Reshaping a minibinder against a truncated hemoglobin

The target is a group 1 truncated hemoglobin from a Candidatus Manganitrophaceae bacterium, possibly just one domain of it, and the binder is a helical protein of 74 residues. Every structure and binding change here is a computer prediction rather than a laboratory observation.

Target sequence: MKMESMQINRGLIEDVNKTFYEKVYDDPWLALYFQVVEKERIIQQQTDFMTGALGGENRFAGRKPSKAHPHMYITDQLYDLRKSLLIEALEEVAAPQKLVDAWLKIDEVFRKTIVKKSLSECAGRYRIDPILNFSKPISYYSAG

Starting binder: MTILERLRQLSKSEQKEFIRMIEFLFGDDDEEVVQEVLKFNDEELEKYFEDLANQGYDDDELNKALVVLLDYIQ

The two are predicted to dock like this:
Amino acid sequence: MKMESMQINRGLIEDVNKTFYEKVYDDPWLALYFQVVEKERIIQQQTDFMTGALGGENRFAGRKPSKAHPHMYITDQLYDLRKSLLIEALEEVAAPQKLVDAWLKIDEVFRKTIVKKSLSECAGRYRIDPILNFSKPISYYSAG
Amino acid sequence: MTILERLRQLSKSEQKEFIRMIEFLFGDDDEEVVQEVLKFNDEELEKYFEDLANQGYDDDELNKALVVLLDYIQ
């Protein structure tokens, strides 16, 4: 890998997020959690987050991952699915290992604050964030 | 080598970058807090990192995240 051809910048982070969110919005289960969220908006918001997290320009104005998901019933299974799509996106963009390692470790540290063990751990944010709980779609069961 | 020992090997600007990343990820993204943390002695820094862990993160995963941020800076 040539050092200059693999510079980590906002553009590269955005390419990863575009690839990643194409996969998220195409997934029959994860997409259910994004029904009211415009794809381009989430791509830009998450690009701002990761750019800021890695010492770049801080444009991020959203909620931190630990505080953005209290109303979502996210299990370890759903989190693992999301992580697998992120890994695919990083590979498809040919992200340098330095970015892959940082992104995946930052993502993993938030798991415990996001994942719920039961629906009772979810909290709605009055009038703007109802509790979201979507079962894994039947389309994921093997037909053989 | 501990997180604190690695932090102290960084240049002043790198130390600021690391603390800014931490405050961005886990804090309130407040530059005044970053400047105050940069003035902490070792005991105060150890307490600072303990307080991060008490926000509900898994201790091992928090440590791995901090290490990867240090690696990213260096």
């Amino acid at each position: 890998m040539k050092m200059e051809s693999m510079q980590i910048n906002r553009g590269l982070i955005e390419d990863v997020n575009k690839t990643f969110y194409e996969k998220v919005y195409d997934d029959p289960w994860l997409a259910l959690y994004f029904q009211v969220v415009e794809k381009e908006r989430i791509i830009q918001q998450q690009t701002d987050f990761m750019t800021g997290a890695l010492g770049g320009e801080n444009r991020f104005a959203g909620r931190k991952p630990s505080k953005a998901h209290p109303h979502m019933y996210i299990t370890d299974q759903l989190y693992d699915l999301r992580k697998s799509l992120l890994i695919e996106a990083l590979e498809e963009v040919a992200a340098p290992q330095k970015l892959v390692d940082a992104w995946l470790k930052i993502d993993e540290v938030f798991r415990k604050t996001i994942v719920k063990k039961s629906l009772s751990e979810c909290a709605g944010r009055y009038r703007i964030d109802p509790i979201l709980n979507f079962s894994k779609p039947i389309s994921y069961y093997s037909a053989g | 080598m501990t997180i604190l020992e690695r932090l102290r090997q960084l240049s002043k600007s790198e130390q600021k970058e690391f603390i800014r990343m931490i405050e961005f990820l886990f804090g309130d993204d407040d530059e005044e807090v970053v400047q105050e943390v940069l003035k902490f002695n070792d005991e105060e820094l150890e307490k600072y990192f303990e307080d991060l862990a008490n926000q509900g993160y898994d201790d091992d995963e928090l440590n791995k995240a901090l290490v990867v941020l240090l690696d990213y800076i260096q």

The starting design meets the target mainly through helices 2 and 5. On helix 2, Phe24, Leu25 and Phe26 cover a largely hydrophobic surface that includes the target's Phe49, Ala53, Ile106, Val109 and Phe110. Helix 5 runs along the target helix spanning Lys98 to Val109, and binder loop residue Tyr57 rests near target Thr113. Each step mutates the parent sequence, meaning the best design so far, and is compared with it.

Problem: Binder Leu25 sits against the target's Phe49, Ala53, Ile106 and Phe110, while on helix 5, Lys64 meets target Lys105 and Leu69 meets target Ile106. What do L25M, K64D and L69R do together?

Solution: Predicted binding is much weaker, and no reliable placement of the binder emerges. A charged arginine beside the target's isoleucine may be costly, but any of the three mutations could be responsible.

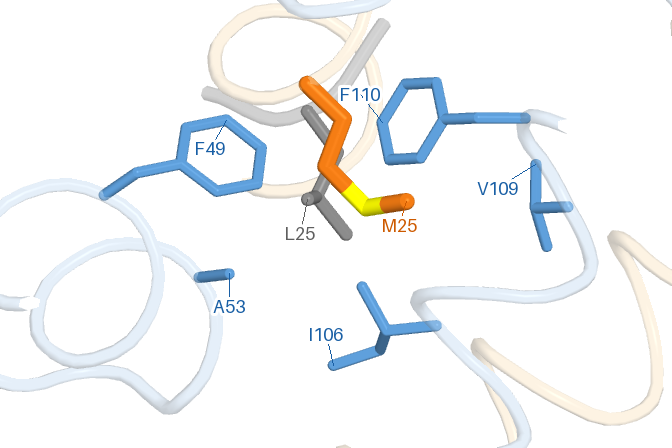
L25M near target Phe49, Ala53, Ile106 and Phe110, with the old side chain gray, the new one orange and target residues blue. Only one of the repeated predictions is pictured each time, with dashes for its possible hydrogen bonds; some don't hold up in repeat predictions, and the text doesn't count them.

Problem: What happens with L25I alone, at the same leucine among the target's Phe49, Ala53, Ile106 and Phe110?

Solution: Predicted binding is stronger, and this becomes the parent sequence. Ile25 gives up target Phe49 but keeps the rest. Binder Arg20 and Tyr72 gain hydrogen bonds to the backbone of target Gly52 and Leu54, respectively, while some packing on target Gly55 and Val109 disappears. Isoleucine is similarly hydrophobic but branches nearer the backbone, which may let the binder settle differently.

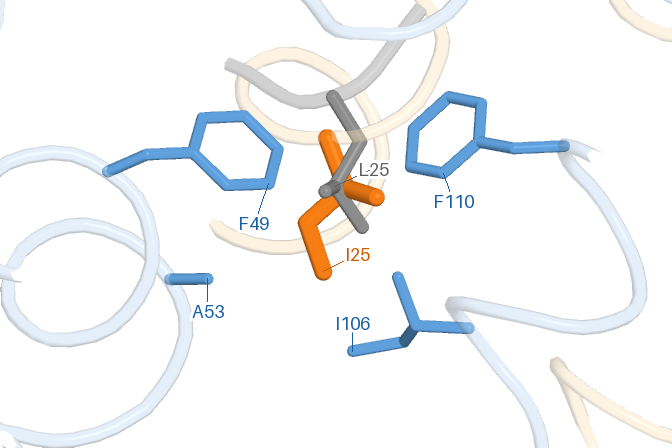
L25I with target Phe49, Ala53, Ile106 and Phe110.

Problem: Binder Asn54 on helix 4 and Asp71 and Ile73 on helix 5 make no consistent contact with the target. How do N54D, D71A and I73F fare?

Solution: The variant is expected to be a much weaker binder, and its position is uncertain. The contacts offer no explanation, though the binder's own fold might be affected.

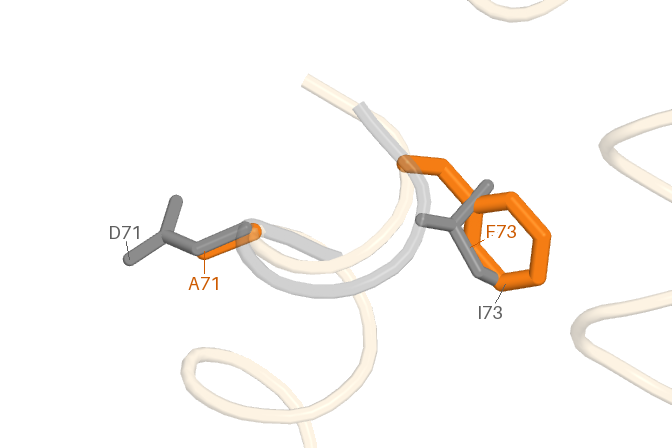
I73F and D71A overlaid on the parent pose, with no target residue near enough to draw.

Problem: Binder loop residue Asp28 grazes the target's Lys64, and the binder's own Lys64 and Ala65 lie against target Lys105. What follows from D28N, K64L and A65K?

Solution: Predicted binding is far weaker, with no dependable model of the complex. Removing an acid near one target lysine and placing a positive charge beside another could both hurt, but the effects cannot be separated.

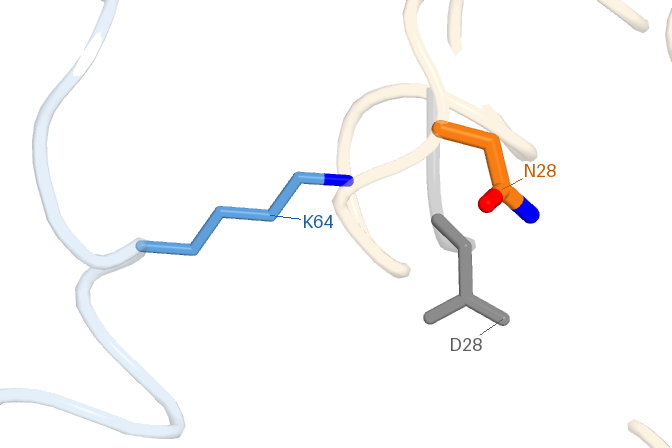
D28N overlaid on the parent pose, beside target Lys64.

Problem: Binder Phe24 lies against the target's 49–60 stretch, including Phe49, Gly52 and Ala53, and its backbone hydrogen-bonds to target Lys64. On helix 5, Leu62 brushes target Val109, and Val68 contacts target Asp101, Ala102 and Lys105. What is the effect of F24W, L62W and V68A?

Solution: This design is expected to be a stronger binder, and all three mutations are carried forward. Trp24 keeps those named contacts, adds a hydrogen bond to the backbone of target Phe49, and packs against target Ala61 and Lys64 in place of Asn58 and Phe60. Trp62 still only brushes target Val109, and Ala68 retains just target Lys105. Binder Glu17 gains a salt bridge to target Arg59, which binder Arg20 now also touches despite their like charges. Tryptophan's ring NH, which phenylalanine lacks, is a plausible contributor, but no mutation is isolated.

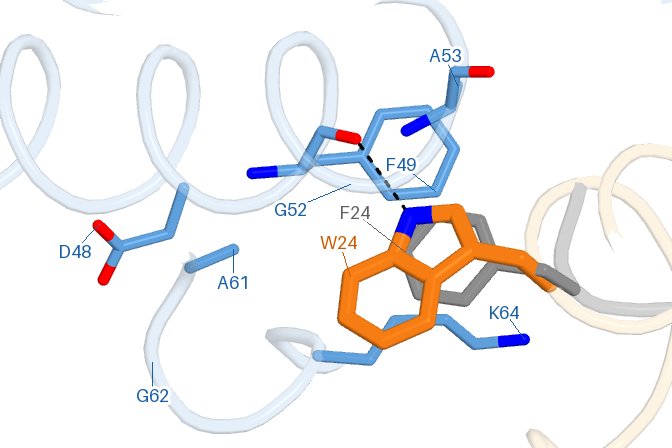
F24W among target Phe49, Gly52, Ala53, Ala61 and Lys64.

Problem: Binder Asp58, in a loop, only just reaches target Lys112. How does D58E compare?

Solution: Predicted binding is much weaker. The longer Glu58 does lie against target Lys112, but binder Met21 loses target Ala53. These contacts do not readily explain so large a change.

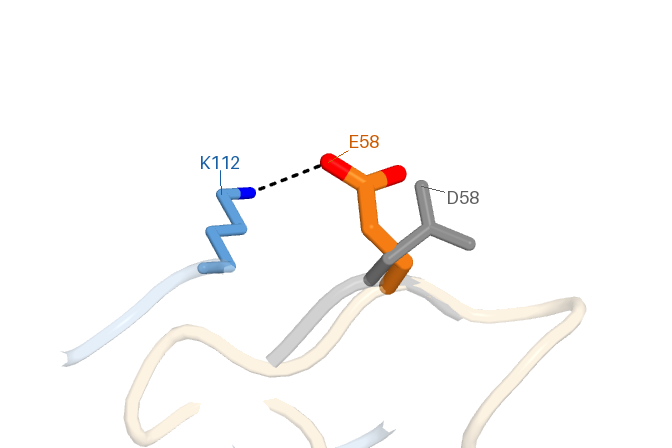
D58E beside target Lys112.

Problem: Near the end of helix 5, binder Tyr72 nestles among the target's Ile8, Leu54, Lys98 and Ala102 and hydrogen-bonds to the backbone of that leucine. What does Y72N do?

Solution: A much weaker binder is predicted, with no trustworthy docking position. Asparagine can form hydrogen bonds, but it is probably too short and polar to replace the ring's packing or match the hydroxyl's reach.

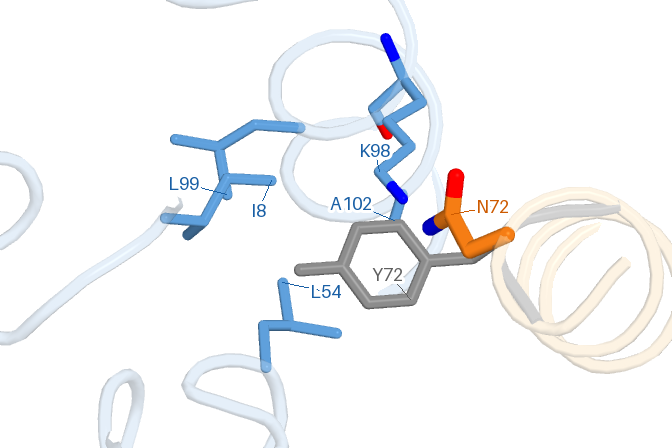
Y72N overlaid on the parent pose, among target Ile8, Leu54, Lys98 and Ala102.

Problem: Binder Arg20 hydrogen-bonds to the backbone of target Gly52 and Ala53, Trp24 does so to target Phe49, and Leu69 lightly touches target Leu54, Ala102 and Ile106. What comes of R20K, W24F and L69Q?

Solution: Predicted binding is far weaker, and the placement is unreliable. Lysine has fewer hydrogen-bond donors than arginine, phenylalanine has no ring NH, and glutamine brings polarity to a hydrophobic spot. Any of these might matter, so the result does not single out Trp24.

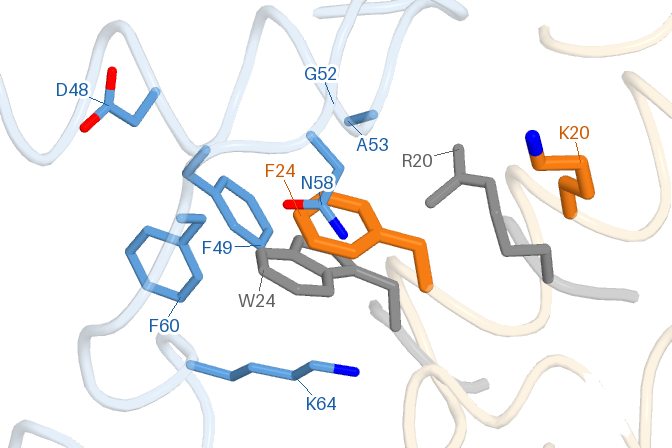
W24F and R20K near target Phe49, Gly52, Ala53 and Lys64.

Problem: Binder Glu17 pairs with target Arg59, Arg20 bonds to the target backbone nearby, and Glu61 on helix 5 sits against the like-charged target Glu108. How does the design respond to E17M, R20E and E61D?

Solution: It is expected to be a much weaker binder and has no well-defined position. Methionine cannot form the salt bridge and glutamate cannot replace arginine's hydrogen-bond donors, which may explain the loss, although Asp61 could contribute too.

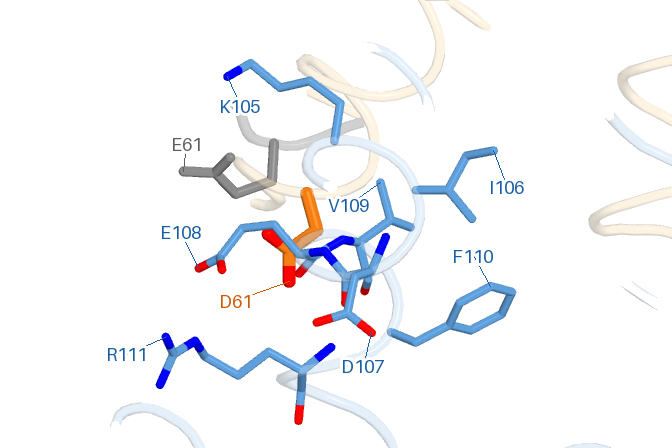
E61D overlaid on the parent pose, near target Lys105, Glu108 and Val109.

Problem: What about D58V, at the binder aspartate that skims target Lys112?

Solution: Here predicted binding is much weaker. Val58 makes no consistent target contact, the binder's Glu17 salt bridge disappears, and binder Met21 again leaves target Ala53. Since glutamate also fares poorly, charge alone seems insufficient; aspartate's short polar side chain may help shape the loop.

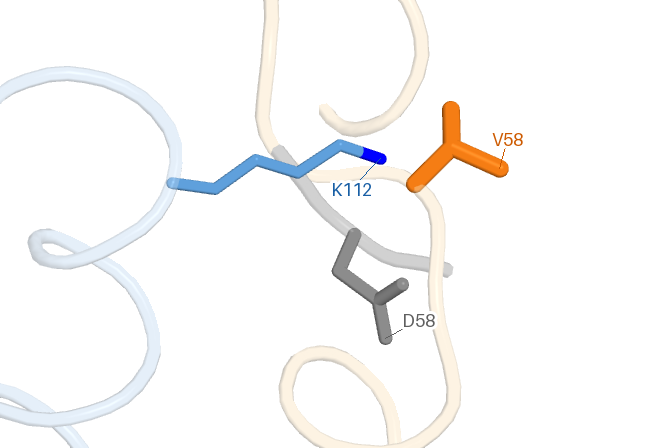
D58V near target Lys112.

Problem: Binder Asp28 grazes target Lys64, Gln55 on helix 4 grazes target Lys67 and Thr113, and Glu61 adjoins target Glu108. Where do D28N, Q55H and E61Q lead?

Solution: The prediction is for much weaker binding, without a credible arrangement of the complex. Removing the like-charge pairing at binder position 61 does not rescue this combination. D28N appears in a second poor variant, but again with other mutations.

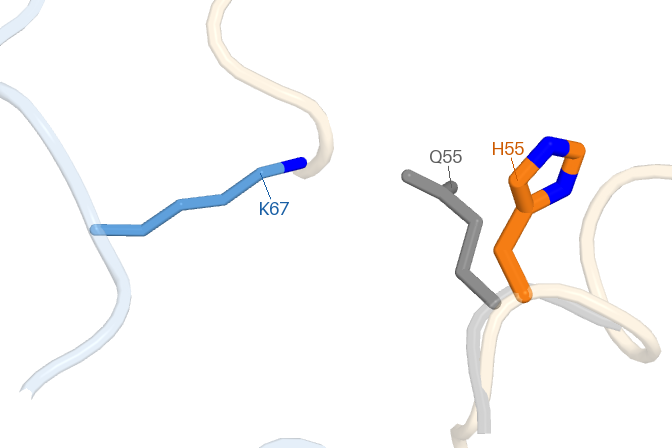
Q55H overlaid on the parent pose, beside target Lys67.

Problem: Binder Phe26 and Tyr57 both cover target Val109 and Phe110, with Tyr57 also reaching target Thr113, and Glu61 meets target Glu108. What do F26M, Y57F and E61A change?

Solution: The result is expected to be a far weaker binder. Met26 has no lasting target contact, Phe57 loses target Phe110, and Ala61 still touches target Glu108. A few contacts appear elsewhere, but the binder's Glu17 salt bridge is lost. Uncovering target Phe110 is one plausible cause.

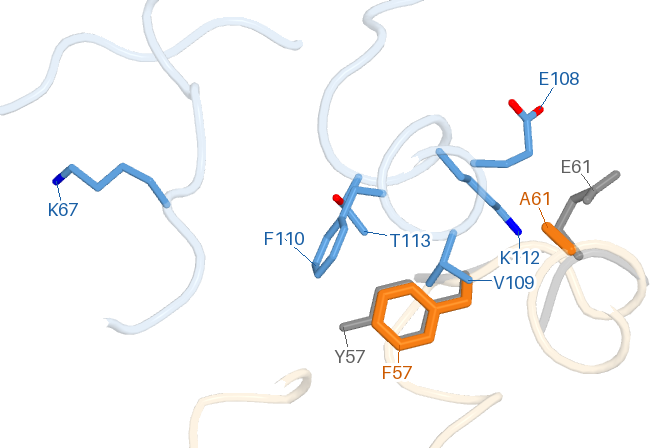
Y57F and E61A near target Glu108, Val109, Phe110 and Thr113.

Problem: Binder Arg20 bonds to the backbone of target Gly52 and Ala53, Phe26 covers target Val109 and Phe110, and Leu69 lies at the edge of target Ile106. How do R20H, F26Y and L69E perform?

Solution: Predicted binding is much weaker, and the binder cannot be placed with confidence. Histidine's shorter reach, or a hydroxyl or acid facing hydrophobic surface, could each play a part.

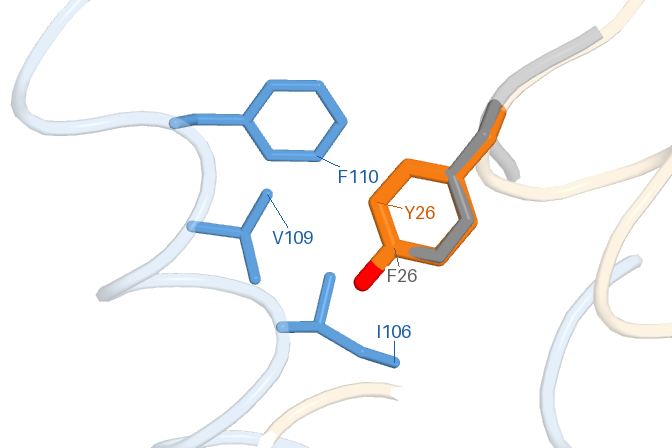
F26Y overlaid on the parent pose, near target Ile106, Val109 and Phe110.

Problem: Just after Phe26 and its contacts with target Val109 and Phe110, binder Gly27 hydrogen-bonds through its backbone to target Lys64. What happens when F26Q and G27A join L69N, at the leucine bordering target Ile106?

Solution: A far weaker binder is expected, with no convincing complex. Two hydrophobic side chains turn polar and the loop loses a glycine, so several causes are possible.

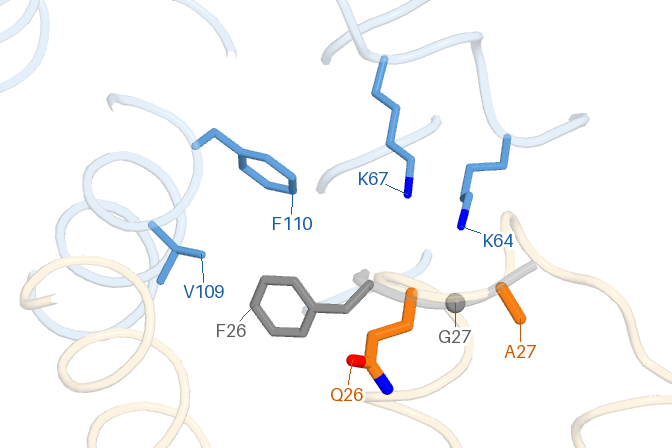
F26Q and G27A overlaid on the parent pose, near target Lys64, Val109 and Phe110.

Problem: What does G27N do by itself to the binder loop whose backbone meets target Lys64?

Solution: Predicted binding is much weaker, and the binder's placement becomes uncertain. Glycine may permit a backbone turn or close approach that a side chain disrupts, which would also fit the G27A variant.

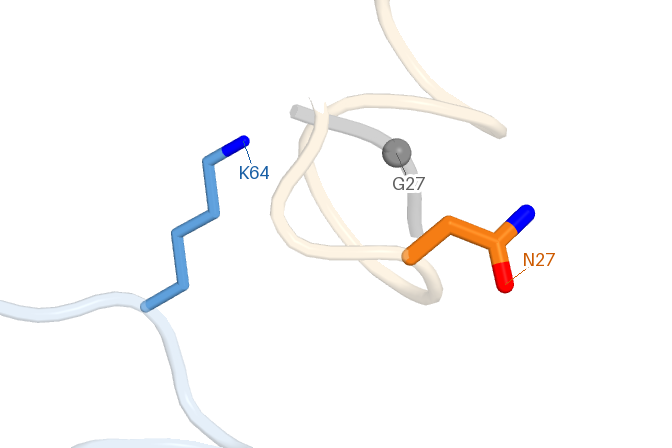
G27N near target Lys64.

Problem: How does F26L alone compare with the binder phenylalanine resting on target Val109 and Phe110?

Solution: This variant is expected to be a much weaker binder. Leu26 leaves both residues and only brushes target Lys64. Binder Trp62 gains packing on target Val109, but binder Gly27 loses its hydrogen bond, Glu17 its salt bridge and Met21 its contact with target Ala53. Hydrophobicity alone seems inadequate: the site may need a flat, wholly nonpolar ring, consistent with the methionine, glutamine and tyrosine variants.

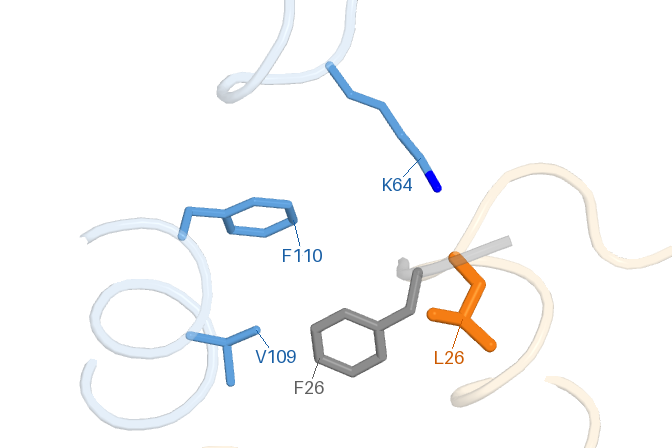
F26L with target Lys64, Val109 and Phe110.

The best design carries L25I, F24W, L62W and V68A. Its predicted binding is much stronger than the starting design's, and its interface is modelled with confidence.

Final binder: MTILERLRQLSKSEQKEFIRMIEWIFGDDDEEVVQEVLKFNDEELEKYFEDLANQGYDDDEWNKALVALLDYIQ

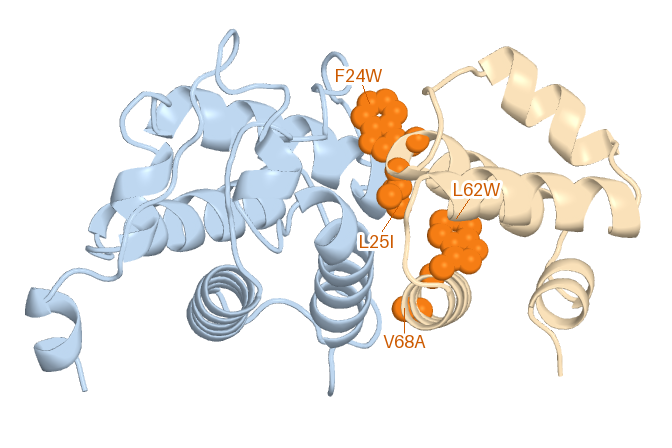
The final complex, with the target pale blue, the binder pale orange and the mutated side chains as orange spheres.

The predictions favor a hydrophobic center with backbone hydrogen bonds around it. On the binder, single mutations support isoleucine at 25 against target Ala53, Ile106 and Phe110, phenylalanine at 26 over target Val109 and Phe110, glycine at 27 beside target Lys64, and tyrosine at 72 by target Leu54. They also support Asp58, despite its slight contact. Evidence from combined mutations is less direct, but favors Trp24 and Arg20 as donors to the target backbone, Glu17 opposite target Arg59, and Tyr57 on the hydrophobic patch. The changes to avoid, on these predictions, are replacing the rings at binder positions 26 and 72 with smaller side chains, adding a side chain at 27, swapping Asp58 for glutamate or valine and, more tentatively, putting a polar or charged residue at 69.